The starting design was a 116-residue nanobody that sat with all three CDR loops against a largely helical face of its target, a winged helix-turn-helix domain-containing protein from Streptomyces. Every complex described here was modelled, and every binding outcome was predicted rather than measured.

Target sequence: MAVTEGPAREVDHGSATPVYVQIARFVIEDIESGKLPVGRRIPSESAMKGEFGVARDTARHAVDYLRTEGYVHTVPQRGTFVLDRSAAPKAE

Starting nanobody: EVQLVESGGGLVQPGRSLTLSCAASGFPVSKYHMGWYRQAPGKQRELVAAIFFSRINYADSVKGRFTISRDNAKNSIYLQMNSLRPEDTALYYCAAGVYSTGYDYWGQGTQVTVSS

Co-folded model of the target and the binder:
């Protein structure tokens, strides 16, 4: 299994890890490095489709993973944005 | 083949320290949810510590005493256990998963016994 550390970011269709999870992890890397700061819009599903050469549904699933894992939230008609995890609403 | 191999368990006196190690193969620890779980006799397995990218979580009972860490070059995670108490006695497991809500791979465990 290859660990991609350099500038080339490609999905591995042969991996046991679903492709949409691999894409989401690239976004998490950008969030963690500061390329996508809190409040920043993440790349659109179309941009992800173009960058990684995947189907629209795969890009949609990547955004769903990011949302489920608490990295982003979607604002209708405005996009999907990096969450401030230090200020996330408490479950009451 | 995915494997998780824990080491570092043993018998120690209360107040002492131990470091547990988990060597992973078949996947990169840098990109998976990694965790330490423990199970004492007659109790349910419980999360002790978890790490995913920069997100680290601890069980309330170990906060301030235990530290999880990751060494990507060695493809390993560690659990530094300070100020050990008899209630920390348990079989400690390393676990790995794709999602924060479930772990797909588990080691065989390493026993930690804290006793006078």
């Amino acid at each position: 299994m290859a660990v991609t550390e350099g500038p080339a970011r490609e999905v591995d269709h042969g991996s046991a890890t679903p492709v949409y999870v691999q894409i989401a992890r690239f976004v998490i890397e950008d969030i963690e490095s500061g390329k996508l700061p809190v409040g920043r819009r993440i790349p659109s599903e179309s941009a992800m489709k173009g960058e990684f050469g995947v189907a629209r549904d795969t890009a949609r699933h990547a955004v769903d993973y990011l949302r489920t894992e608490g990295y982003v939230h979607t604002v209708p008609q405005r996009g999907t944005f990096v969450l401030d995890r230090s200020a996330a609403p408490k479950a009451e | 083949e995915v494997q998780l191999v824990e080491s570092g368990g043993g018998l120690v006196q209360p107040g002492r320290s131990l470091t547990l190690s988990c060597a992973a193969s078949g996947f990169p620890v840098s990109k998976y949810h990694m965790g330490w779980y423990r199970q004492a006799p007659g109790k349910q397995r419980e999360l002790v510590a978890a790490i995913f990218f920069s997100r680290i979580n601890y069980a309330d009972s170990v906060k301030g005493r235990f530290t999880i860490s990751r060494d990507n070059a060695k493809n390993s995670i560690y659990l530094q256990m300070n100020s050990l108490r008899p209630e920390d006695t348990a079989l400690y497991y390393c676990a790995a998963g794709v999602y924060s809500t479930g772990y797909d791979y588990w080691g065989q465990g390493t026993q930690v016994t804290v006793s006078s």

Numbering runs sequentially along each chain, not by an antibody scheme. In CDR1, K31 and Y32 lay against target R25, while H33 hydrogen-bonded to target E69. CDR2 set F52 and F53 on target I28, with S54 and R55 making polar contacts nearby. In CDR3, V98, Y99 and S100 covered target Y20, V21, Y65 and E69. Each round made one mutation in the incumbent, the best nanobody up to that point.

## Round 1: Y103→F

Y103, in CDR3, had no stable contact with the target. The predicted outcome of Y103→F for target engagement was a large loss. The variant could not be placed reliably, and the contacts did not explain why removing a hydroxyl cost so much.

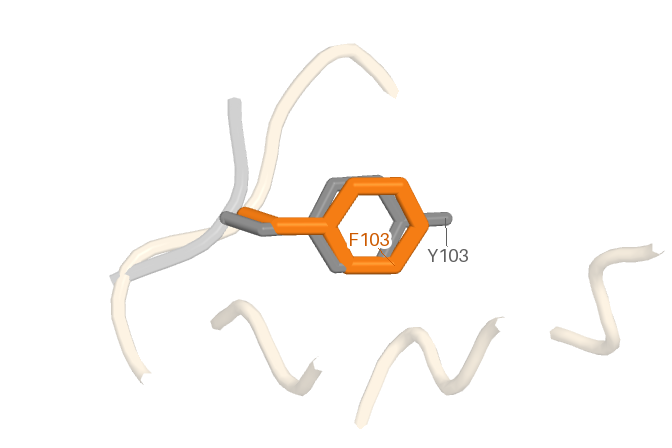
Y103→F is overlaid on the earlier pose, old side chain gray and new orange, with no target residue (blue in other close-ups) near enough to draw. In every panel, a dashed line is a polar contact in that particular model; the text follows the consensus of the predictions, so the two can differ.

## Round 2: S54→K

S54, in CDR2, hydrogen-bonded to target E32. With S54→K, affinity was expected to decrease. No dependable binding mode emerged. Although lysine complements glutamate in charge, it was probably too long to replace a close hydroxyl contact.

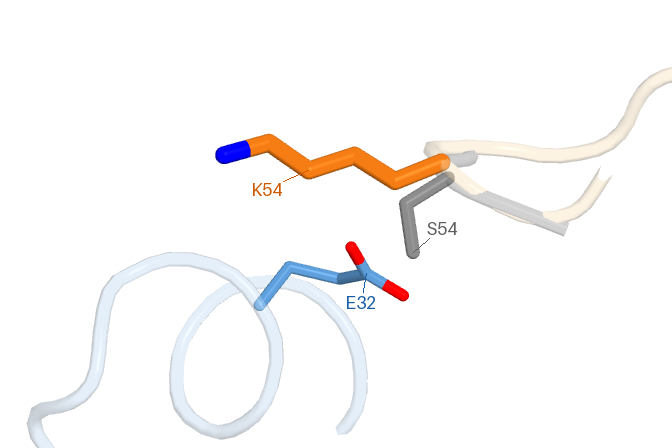
S54→K is overlaid on the earlier pose beside target E32.

## Round 3: R55→H

R55, in CDR2, hydrogen-bonded to the backbone of target E69 and lay against Y71 and the similarly charged R85. The R55→H variant showed far poorer predicted binding, and its placement was uncertain. Arginine's reach apparently mattered more than any relief of charge repulsion.

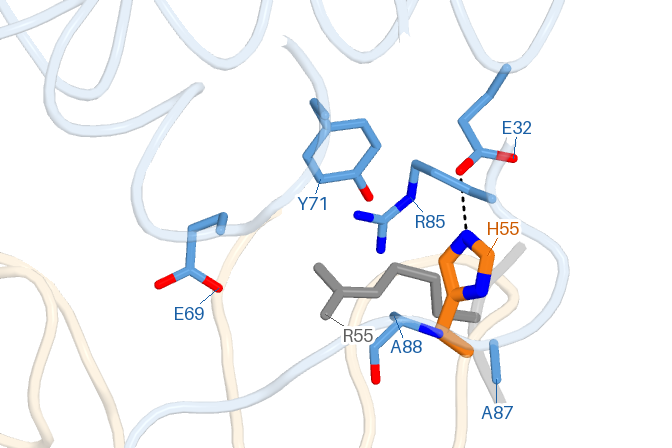
R55→H is shown with target residues including E69, Y71 and R85.

## Round 4: F52→Y

F52, in CDR2, rested on target I28 and Y71. The computed verdict on F52→Y was much poorer binding. No clear pose resulted, but this hydrophobic patch may have offered neither room nor a partner for the added hydroxyl.

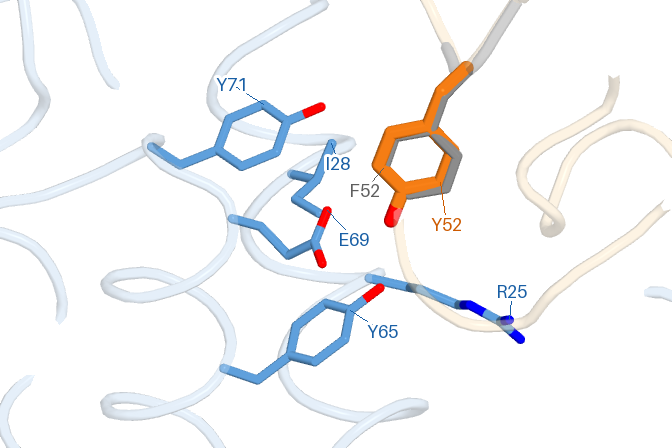
F52→Y is overlaid on the earlier pose near target I28, E69 and Y71.

## Round 5: F52→V

F52→V exchanged the same ring on target I28 and Y71 for a small, branched side chain. Modelling suggested that it greatly loosened binding relative to the incumbent. The new contacts could not be established, though valine was probably too short to span the patch.

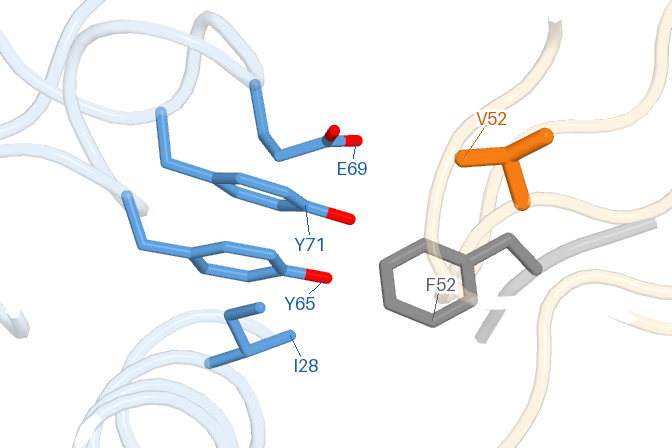
F52→V is overlaid on the earlier pose near target I28, Y65 and Y71.

## Round 6: Y99→W

Y99, in CDR3, hydrogen-bonded to target Y20 and leaned on Y65. The binder bearing Y99→W was predicted to hold the target far less well than the incumbent. It had no trustworthy pose. Tryptophan lacks the phenolic hydroxyl, and its wider ring may have fitted badly.

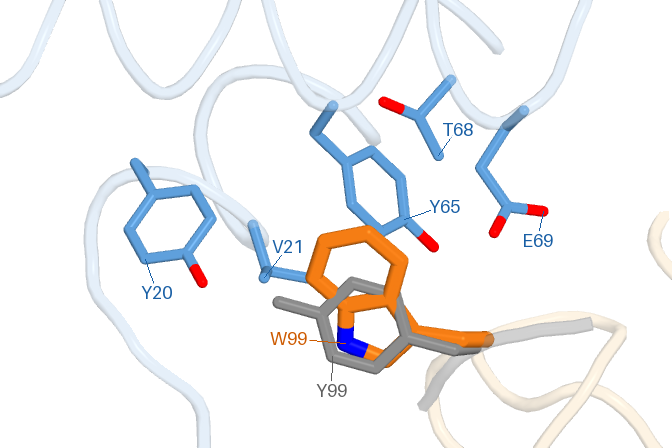
Y99→W is overlaid on the earlier pose near target Y20, Y65 and T68.

## Round 7: S100→N

S100, in CDR3, hydrogen-bonded to target E69 through both backbone and side chain. The computed result of S100→N for engagement was a large loss. The complex was poorly defined, but the larger amide plausibly disturbed the loop's close approach to the glutamate.

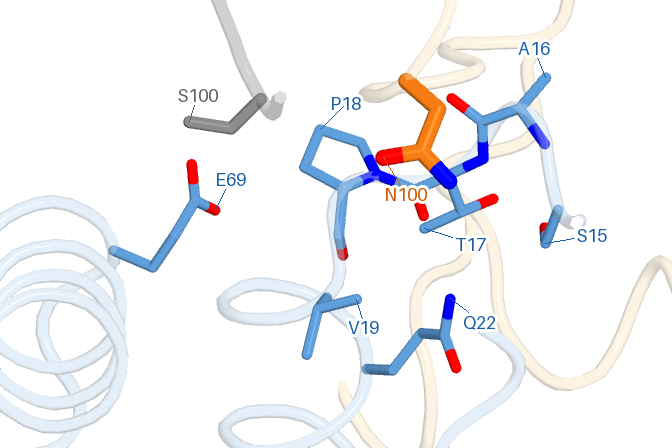
S100→N is overlaid on the earlier pose, with target residues including T17, P18 and E69.

## Round 8: F52→L

F52→L put a sizeable aliphatic group in place of the CDR2 ring touching target I28 and Y71. Affinity was expected to fall sharply, and no reliable placement was found. Together with the tyrosine and valine results, this suggested that the patch required a flat, nonpolar ring.

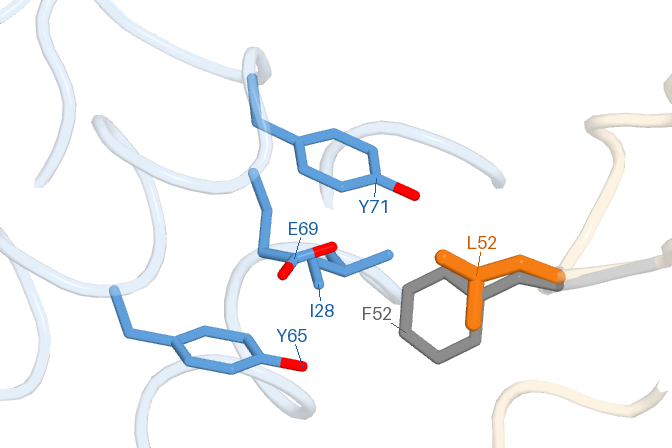
F52→L is overlaid on the earlier pose near target I28 and Y71.

## Round 9: P28→I

Binder P28, in CDR1, made no lasting target contact. The P28→I variant showed essentially unchanged predicted binding and was not kept. Isoleucine likewise found no steady partner, although binder R55 gained contact with target A88. The loop apparently did not depend on proline's rigidity.

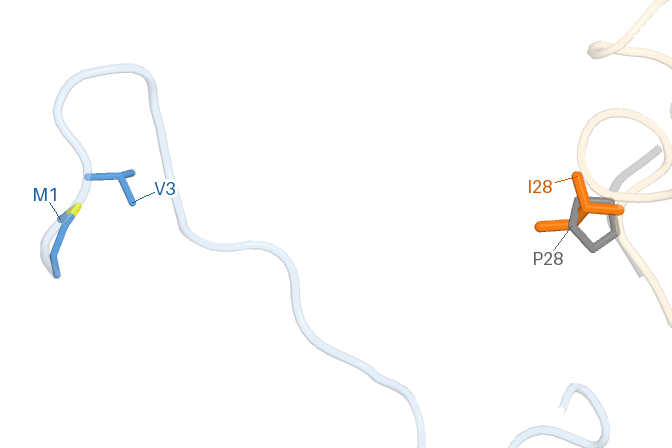
P28→I is shown with target M1 and V3.

## Round 10: Y32→L

Y32, in CDR1, hydrogen-bonded to target T17 and lay against R25. For Y32→L, the prediction came down to much poorer binding. No convincing pose remained, perhaps because leucine supplies neither a hydroxyl nor an aromatic face.

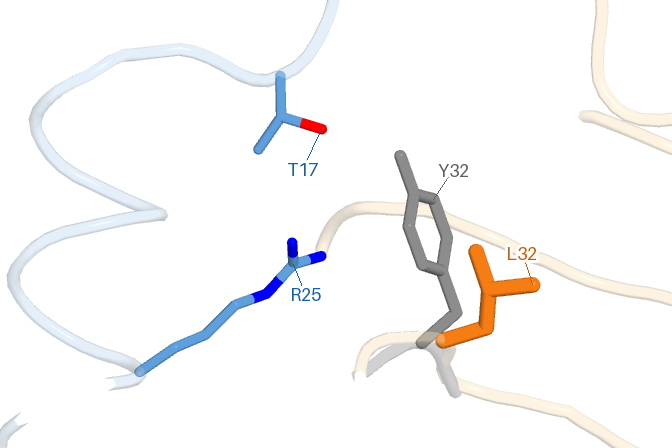
Y32→L is overlaid on the earlier pose beside target T17 and R25.

## Round 11: G102→T

G102, in CDR3, had no persistent target contact. The modelled complex suggested that G102→T tightened binding, and the variant became the incumbent. Threonine made no stable contact either, and binder K31 lost its salt bridge to target E29. The contacts therefore did not explain the gain, though replacing a flexible glycine may have steadied the loop.

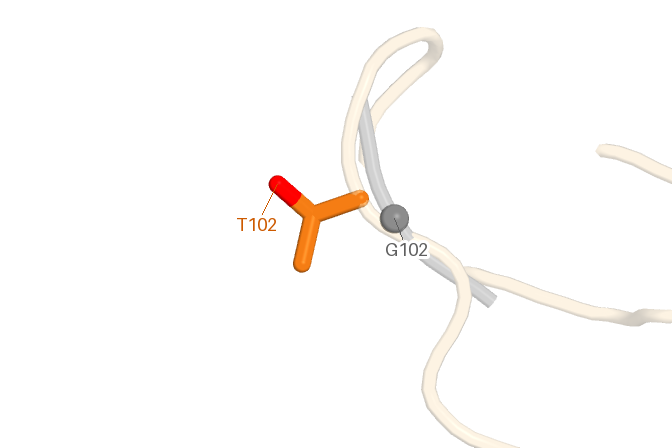
G102→T is shown with no target residue close enough to draw.

## Round 12: Y99→W

Y99→W was tried again with T102 present, where the tyrosine hydrogen-bonded to target Y20 and touched Y65 and T68. This binder was predicted to adhere far less well than the incumbent. Its position was again unresolved, suggesting that the bulkier ring suited neither version of CDR3.

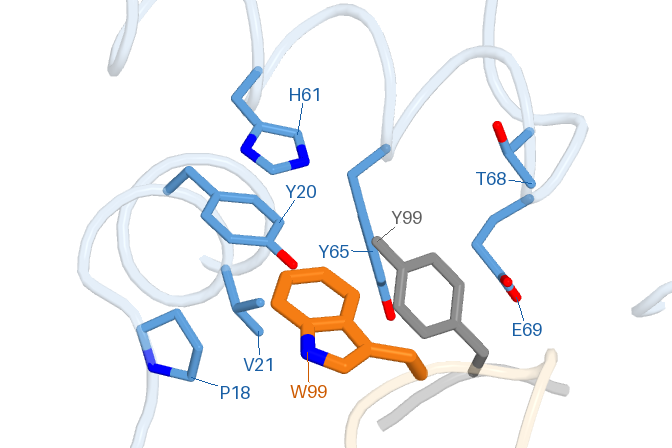
Y99→W is overlaid on the earlier pose near target Y20, H61, Y65 and T68.

## Round 13: R55→Y

In the incumbent, R55 hydrogen-bonded to the backbones of target E69 and A87 and lay along Y71, S86 and A87. The predicted effect of R55→Y on engagement was a large loss, with no well-defined pose. Like histidine, tyrosine probably could not mimic a long, flexible hydrogen-bond donor.

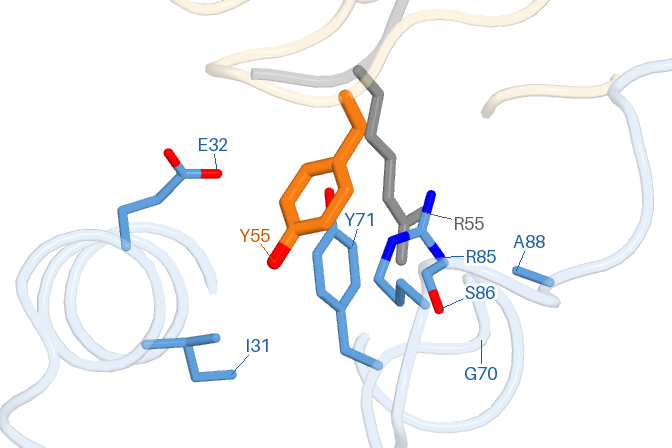
R55→Y is shown with target residues including Y71, R85 and S86.

## Round 14: S54→R

S54→R replaced the CDR2 hydroxyl bonded to target E32 with a long, cationic side chain. Affinity was expected to decrease. Arginine lay against that glutamate and formed hydrogen bonds involving each residue's backbone, but no salt bridge. As with lysine, opposite charge seemed a poor substitute for serine's compact fit.

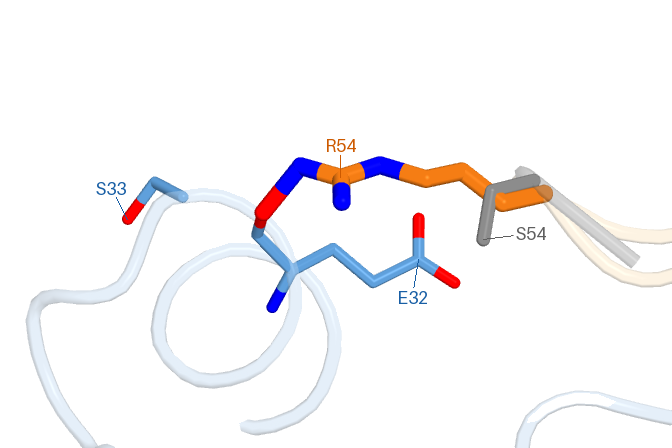
S54→R is shown with target E32 and S33.

## Round 15: K31→L

K31, in CDR1, rested on target R25 and hydrogen-bonded to it through the binder backbone. The K31→L variant showed far better predicted binding and became the incumbent, retaining T102.

Leucine kept the packing against target R25 without the hydrogen bond. Binder Y32 shifted its packing from target R25 to T17, and binder V98 settled against target Y65. The side-chain hydrogen bonds from Y99 to target Y20 and from S100 to target E69 disappeared. The gain plausibly came from removing a positive charge beside the arginine while still covering its aliphatic stem, particularly as the lysine's salt bridge had already gone.

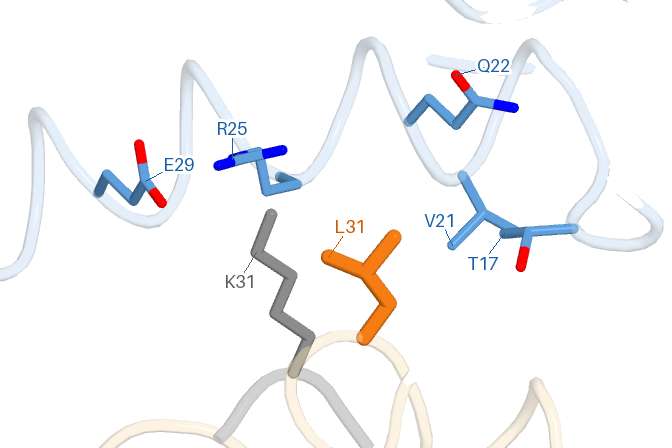
K31→L is shown with target residues including V21, R25 and E29.

## Round 16: Y32→I

Binder Y32 now both touched and hydrogen-bonded to target T17. The computed verdict on Y32→I was much poorer binding. The variant could not be positioned with confidence. As with leucine, an aliphatic group seemed unable to stand in for the phenol.

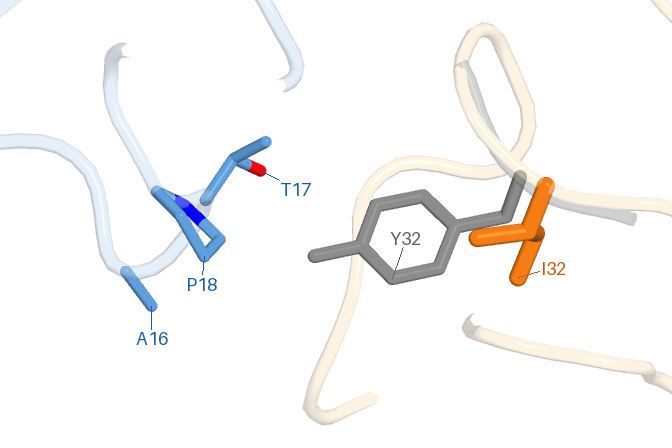
Y32→I is shown with target A16, T17 and P18.

## Round 17: F27→S

F27, in CDR1, only grazed target T17. The modelled complex suggested that F27→S greatly loosened binding relative to the incumbent. Serine brushed target A16 and T17, but binder Y32 lost its hold on T17. New contacts from R55 to target S86 and A87, and from S100 to target E69, did not compensate. The phenylalanine may have supported the loop shape that positioned Y32.

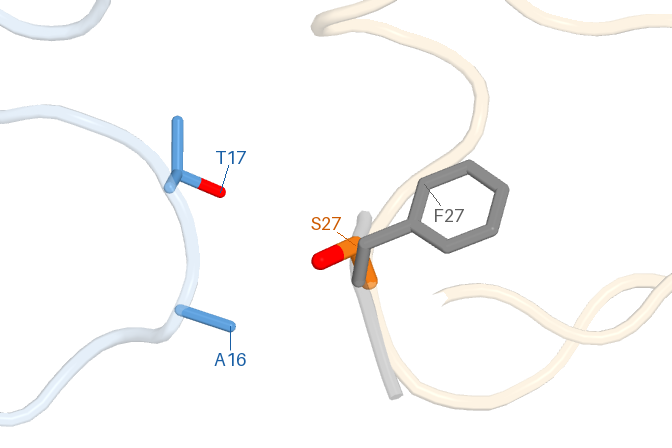
F27→S is shown with target A16 and T17.

## Round 18: S100→L

In the incumbent's CDR3, S100 bonded to target E69 only through its backbone. The binder bearing S100→L was predicted to hold the target less well. Leucine preserved that bond and reached target P89, K90 and A91, while framework L47 met target E92. Binder R55 gained a hydrogen bond to the backbone of target P89 but left Y71. The added bulk may have traded useful packing for less valuable contacts with the target's tail.

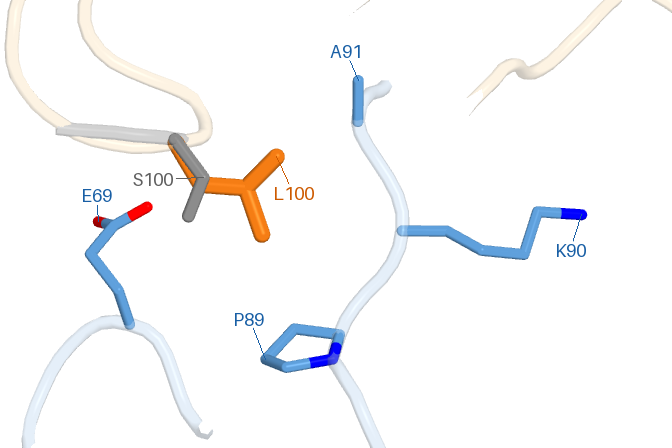
S100→L is shown with target E69, P89, K90 and A91.

## The resulting design

The best design carried G102→T and K31→L. It was predicted to bind far better than the starting nanobody, and its interface was modelled with confidence.

Final nanobody: EVQLVESGGGLVQPGRSLTLSCAASGFPVSLYHMGWYRQAPGKQRELVAAIFFSRINYADSVKGRFTISRDNAKNSIYLQMNSLRPEDTALYYCAAGVYSTTYDYWGQGTQVTVSS

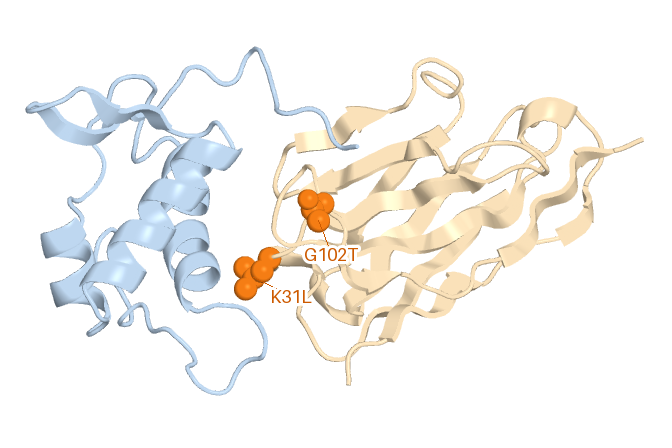
The final complex is shown with the target pale blue, the binder pale orange, and the side chains introduced by K31→L and G102→T as orange spheres.

The predictions favored a binder with phenylalanine at 52 on target I28 and Y71, a small hydroxyl at 54 for target E32, and arginine at 55 reaching target Y71 and the E69 backbone. In CDR1 they favored nonpolar leucine at 31 against target R25 and tyrosine at 32 for target T17. CDR3 did best with tyrosine at 99 on target Y65 and T68, compact serine at 100 beside target E69, and threonine rather than glycine at 102. Binder H33, L47, F53 and V98 also contacted the target but were never varied.

The predictions disfavored reshaping the aromatic side chains at 32, 52 and 99, placing long cations at 54 or rings at 55, and enlarging residue 100. They also favored keeping binder F27 and Y103, whose replacement was costly even though they made little or no direct contact with the target.